# Fitting a nanobody to the helices of a cyclase

Let's begin with an aspartate. It sits on a helix of our target, a cyclase from Actinomycetes, and hydrogen-bonds to the backbone of a nanobody loop. The structures here are models, and computation also decides whether each mutation strengthens binding, weakens it or leaves it alone.

Here is the target: MALPPGTSATVEISAPPGFVLDAIADVEKYPRWAHATAAVTVRSYEGDGWPDNVEFTVTGGPLKDTYTVDYDWDVNEDGTGAVTYALVSSELLSALDGRFDLRSRDEGRSTELTHSLSLDVTVPVLGLLKRRVERSLVTAFVEQLRTYVEARTRTRGQA

And here is the starting nanobody: QVKLEESGGGLVQAGGSLRLSCAASERSLGIGIMAWFRQAPGAEREFVAVILGIAQFKYYADSVKGRFTISRDNAKVTVYLQMNNLKREDTAVYFCAVEGLETSSGGYTLDYYWGQGTQVTVSS

We number sequentially along each chain. That aspartate is target D22, and the binder's CDR2 covers it along with target G18 and F19. CDR3 lies against the target helix bearing Y148 and R152. Each design mutates the template, our best nanobody so far.

## K52, M57, V108 and F110

We start with L to K at position 52, F to M at 57, Y to V at 108 and L to F at 110. The predicted effect is strongly negative. No reliable placement emerges, so the new contacts are unknown. Binder L52 covers target G18, F19 and D22, and burying a charge there may be costly. We keep the starting template.

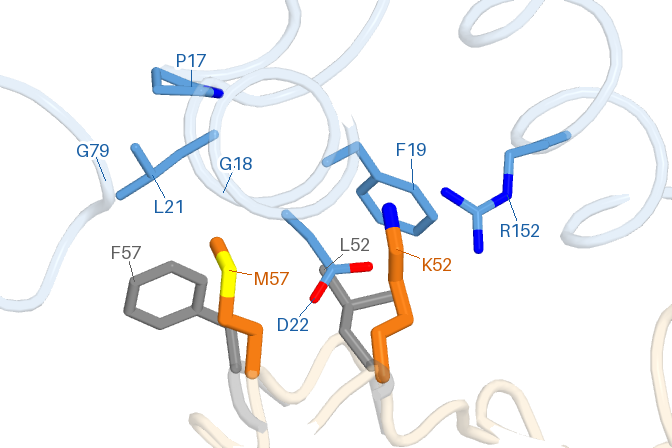
F to M at 57 and L to K at 52, overlaid on the earlier pose, with old side chains gray, new ones orange and target residues, including G18, F19 and D22, blue. Throughout, dashed lines are the polar contacts of just the one model drawn; the text counts only contacts that most of the models share.

## P33 and I57

With I to P at position 33 and F to I at 57, the predicted effect is positive. In CDR1, proline gives up target F19 and only grazes D22 and R152. In CDR2, isoleucine keeps target G18 and E77 but releases L21 and G79. Binder Y59 now rests against target G18, so perhaps smaller neighbours let the loop settle. This becomes the template.

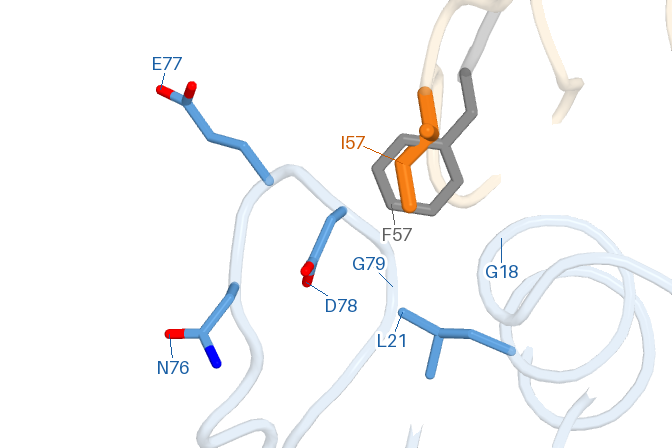
F to I at 57, beside target G18, L21 and E77.

## H57, T59, D101 and R112

Next come I to H at position 57, Y to T at 59, L to D at 101 and Y to R at 112, with a negative predicted effect. Binder D101 forms a salt bridge with target R32, and binder R112 bonds to the target backbone. But threonine loses the tyrosine's hold on target P16 and G18, and the nanobody shifts. The new polar contacts apparently cannot compensate.

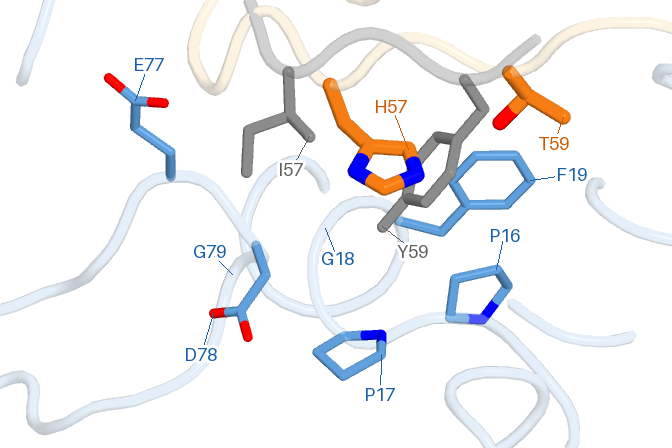
I to H at 57 and Y to T at 59, near target P16, G18 and F19.

## S54, I59 and F110

I to S at position 54, Y to I at 59 and L to F at 110 give a sharply negative prediction. The complex is too uncertain to read. Plausibly, serine is too small and polar to cover target A25 and W50, while isoleucine lacks the hydroxyl to bond to target G18.

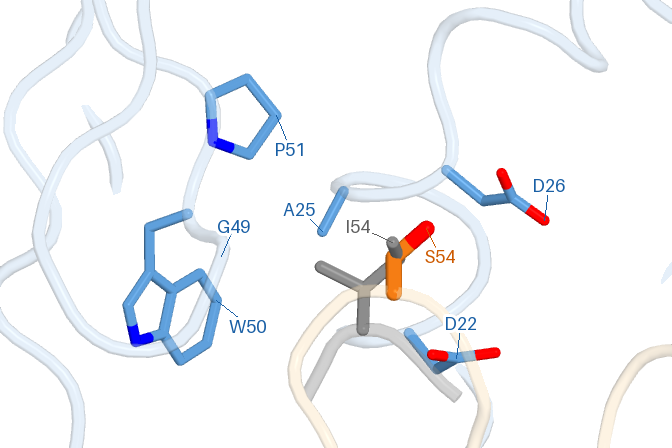
I to S at 54, with target D22, A25 and W50.

## S55 and F110

Now take A to S at position 55 and L to F at 110: the predicted effect is neutral. Serine adds a hydrogen bond to target D22 but leaves L21, and binder G53 loses its backbone bond to that aspartate. The phenylalanine adds target Y148 and T155. Gains and losses may cancel, and the template stays.

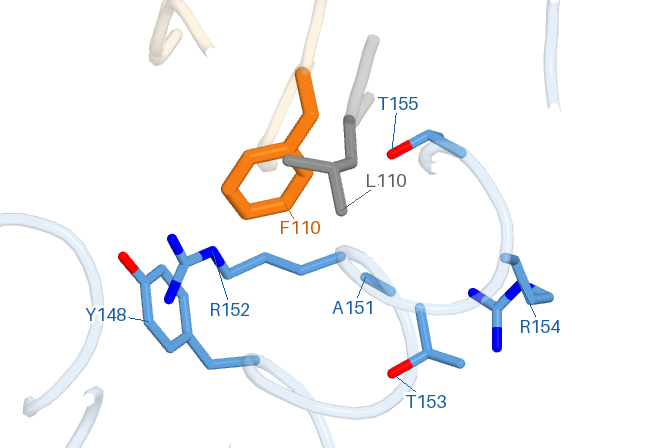
L to F at 110, against target Y148, A151, R152 and T155.

## A57, N59 and H111

For I to A at position 57, Y to N at 59 and D to H at 111, the prediction is negative. Alanine loses target E77, asparagine retains only target F19, and the binder moves. Position 111 makes no lasting contact either way, which points toward the shortened CDR2 side chains.

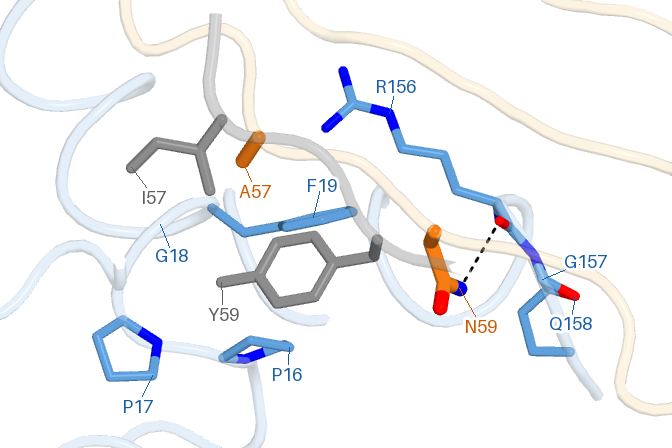
Y to N at 59 and I to A at 57, near target P16, G18 and F19.

## Q31 and Q59

I to Q at position 31 and Y to Q at 59 have a large negative predicted effect. Binder I31 has only a glancing contact with target K29 to lose. At 59, glutamine keeps target F19 but gives up P16 and G18, hydrogen bond included. Polarity alone seems a poor substitute for a ring tipped with a hydroxyl.

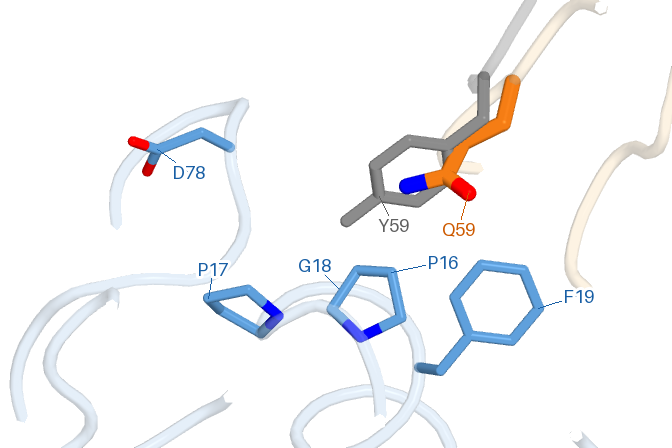
Y to Q at 59, beside target P16, G18 and F19.

## N32 and S55

Pair G to N at position 32 with A to S at 55, and predicted binding is essentially unchanged. Asparagine gives CDR1 a hydrogen bond to target K29. Serine again bonds to target D22 while binder G53 lets go, suggesting an exchange of partners. Neither mutation is kept from this design.

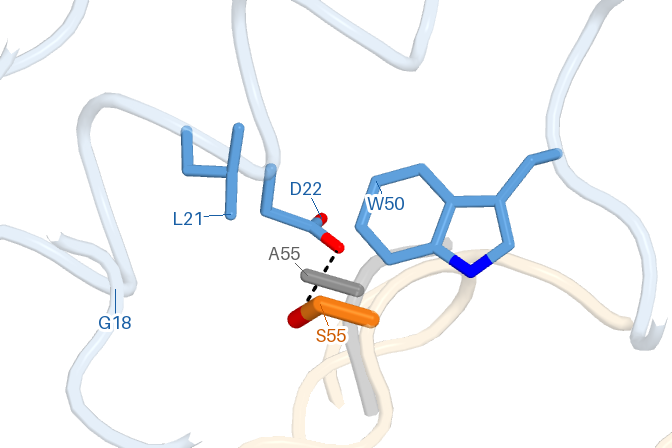
A to S at 55, among target L21, D22 and W50.

## F52, F101 and L108

L to F at position 52, L to F at 101 and Y to L at 108 come out strongly negative in the prediction. Binder F52 keeps the leucine's neighbours, yet binder G53 and A55 lose their backbone bonds to target D22, as though the ring props the loop away. In CDR3, both mutated residues lose target Y148.

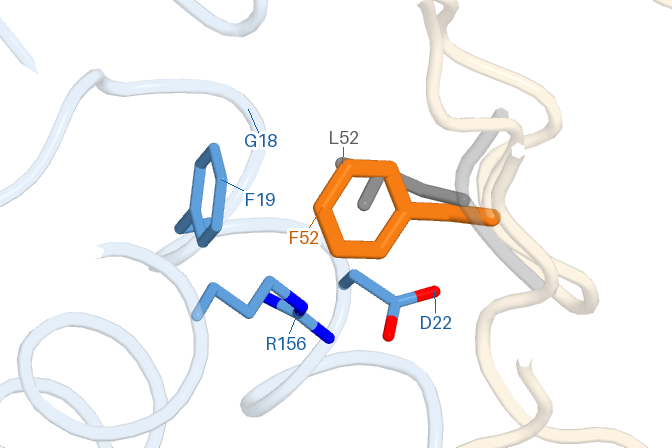
L to F at 52, over target G18, F19 and D22.

## V57, L59, N108 and E111

Here we have I to V at position 57, Y to L at 59, Y to N at 108 and D to E at 111. The computed effect is heavily negative, with no trustworthy arrangement to inspect. Removing the rings that meet target F19 and Y148 may loosen both loops together.

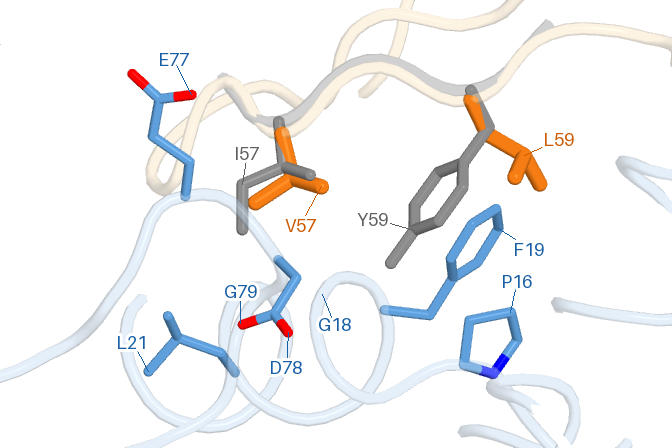
Y to L at 59 and I to V at 57, with target G18, F19 and E77.

## R56, T104 and F108

Q to R at position 56, S to T at 104 and Y to F at 108 have a positive predicted effect. Neither binder R56 nor T104 holds a steady contact here. Where the template's tyrosine meets only target Y148, phenylalanine also reaches W33, T147 and A151. Shedding the hydroxyl may seat the ring better in this largely nonpolar patch. All three mutations enter the template.

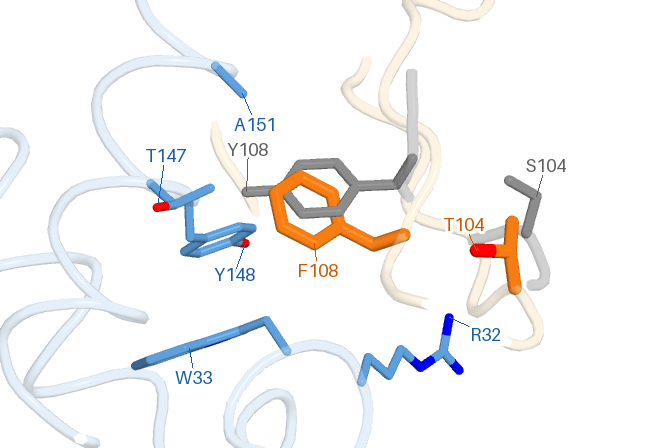
Y to F at 108 and S to T at 104, with target R32, W33 and Y148.

## S30, N32, F110 and S111

Consider G to S at position 30, G to N at 32, L to F at 110 and D to S at 111. The prediction is positive, giving us a new template. Binder N32 bonds to target K29, and binder F110 extends the leucine's footprint to target Y148 and T155. Binder Y112 and W114 gain target A159, while the serines contact little or nothing. Both N32 and F110 appear in neutral designs alongside S55, so we cannot single out a cause.

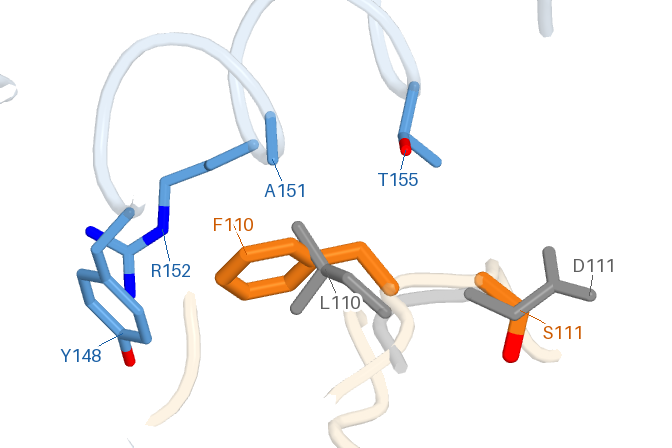
L to F at 110 and D to S at 111, along target Y148, R152 and T155.

## V54, N56 and Y101

With I to V at position 54, R to N at 56 and L to Y at 101, the predicted effect is strongly negative. Valine falls short of target W50. Asparagine loses the bond that R56 makes, in this template, to the backbone of target D48. Tyrosine stays against target R32 but abandons K29 and Y148. Both loops seem to fit less closely.

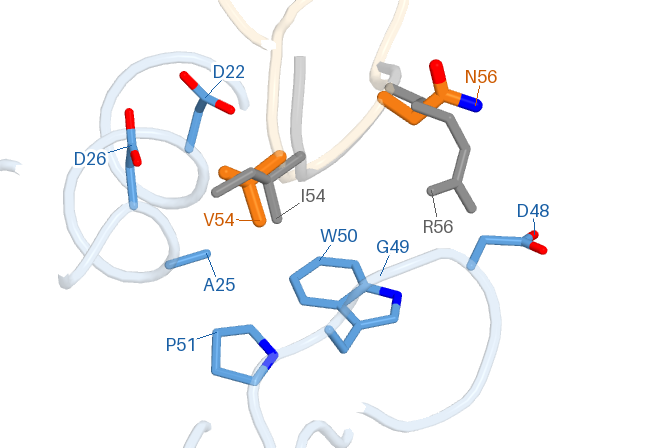
I to V at 54 and R to N at 56, near target D22, D48 and W50.

## W54, V57 and V103

I to W at position 54, I to V at 57 and T to V at 103 yield a negative prediction. Tryptophan reaches further, to target Y45 and P51, and hydrogen-bonds to D26, while binder V103 leans on target R32. However, binder A55 loses target W50, binder V57 trades target E77 for D78, and binder L101 loses target K29. The added bulk may disturb its neighbours.

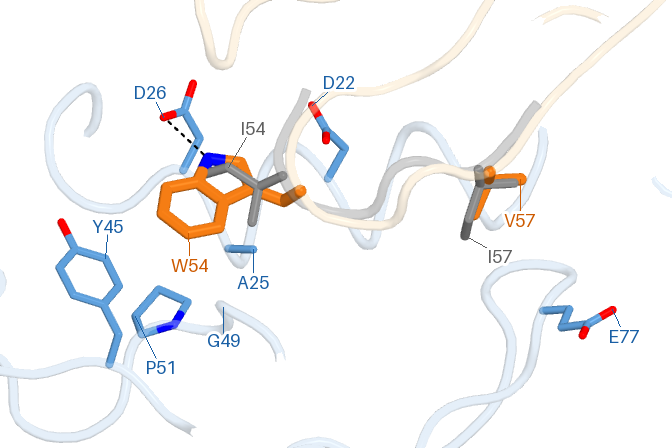
I to W at 54 and I to V at 57, with target D26, Y45 and E77.

## E56, Y108, A110 and L112

We turn to R to E at position 56, F to Y at 108, F to A at 110 and Y to L at 112. The modelled effect is sharply negative. Tyrosine adds bonds to the backbone of target T147 and Y148, but alanine retains only target R152, and leucine loses target A159. Glutamate drops the bond to target D48 and may be repelled by that acid. Thinner coverage of the helix probably contributes too.

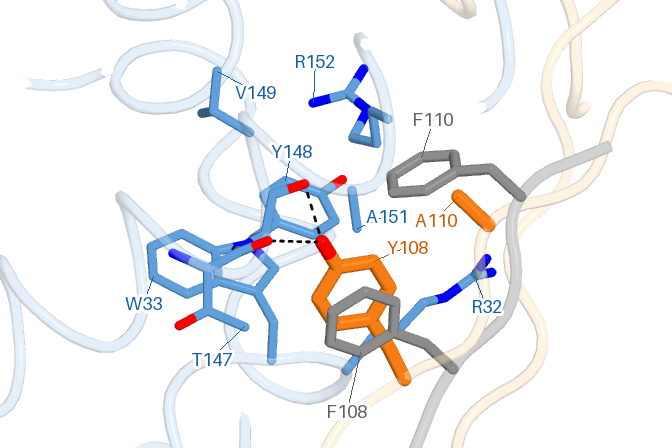
F to Y at 108 and F to A at 110, beside target W33, Y148 and R152.

## R33, Q56 and F57

For P to R at position 33, R to Q at 56 and I to F at 57, the predicted effect is large and negative. Binder R33 forms a salt bridge with target D22 but also approaches target R152, where repulsion is likely. Glutamine loses the bond to target D48. Phenylalanine regains target L21 and G79, while binder A55 loses target L21 and binder Y59 sits less snugly on target G18, which suggests crowding.

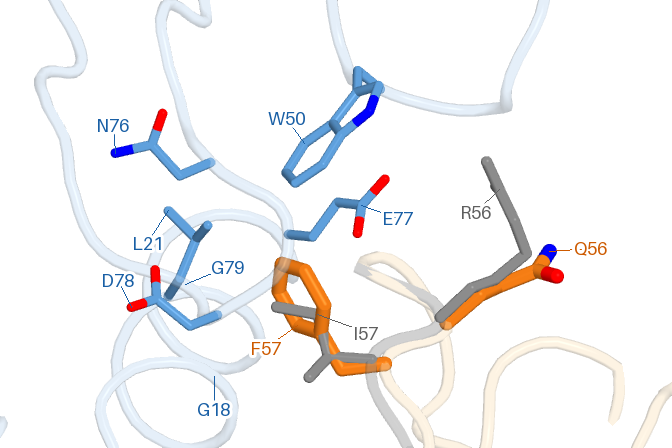
I to F at 57 and R to Q at 56, near target G18, L21 and E77.

## What this target asks of a binder

Our best design is the template that takes in S30, N32, F110 and S111, on top of P33, I57, R56, T104 and F108. Its predicted binding is far better than the starting nanobody's, and its interface is modelled with confidence.

Its sequence is: QVKLEESGGGLVQAGGSLRLSCAASERSLSINPMAWFRQAPGAEREFVAVILGIARIKYYADSVKGRFTISRDNAKVTVYLQMNNLKREDTAVYFCAVEGLETTSGGFTFSYYWGQGTQVTVSS

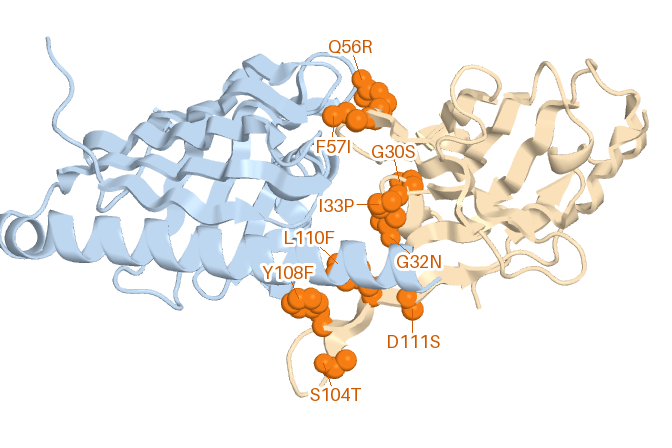
The whole final complex, with the target pale blue, the binder pale orange and side chains that differ from the start as orange spheres.

Because mutations always arrive in groups, our lessons about single positions are inferences. In CDR2, the predictions favor a backbone that bonds to target D22, supported by modest nonpolar side chains: L52, I54, A55 and I57. They also favor tyrosine at 59, lying over target P16, G18 and F19 and bonding to the backbone there. Every design replacing it fares worse.

In CDR3, they favor leucine at 101 and aromatic rings at 108, 110 and 112, spread along the target from W33 and Y148 to R156. Polar contacts complete the interface: binder E99 with target R152, binder N32 with target K29, and binder R56 with the backbone of target D48.

The predictions argue against charge or extra bulk at 52, a smaller or much larger residue at 54, arginine at 33, and stripping the rings from CDR3. An added hydrogen bond or salt bridge is no guarantee of progress here, so always check what the neighbouring residues give up for it.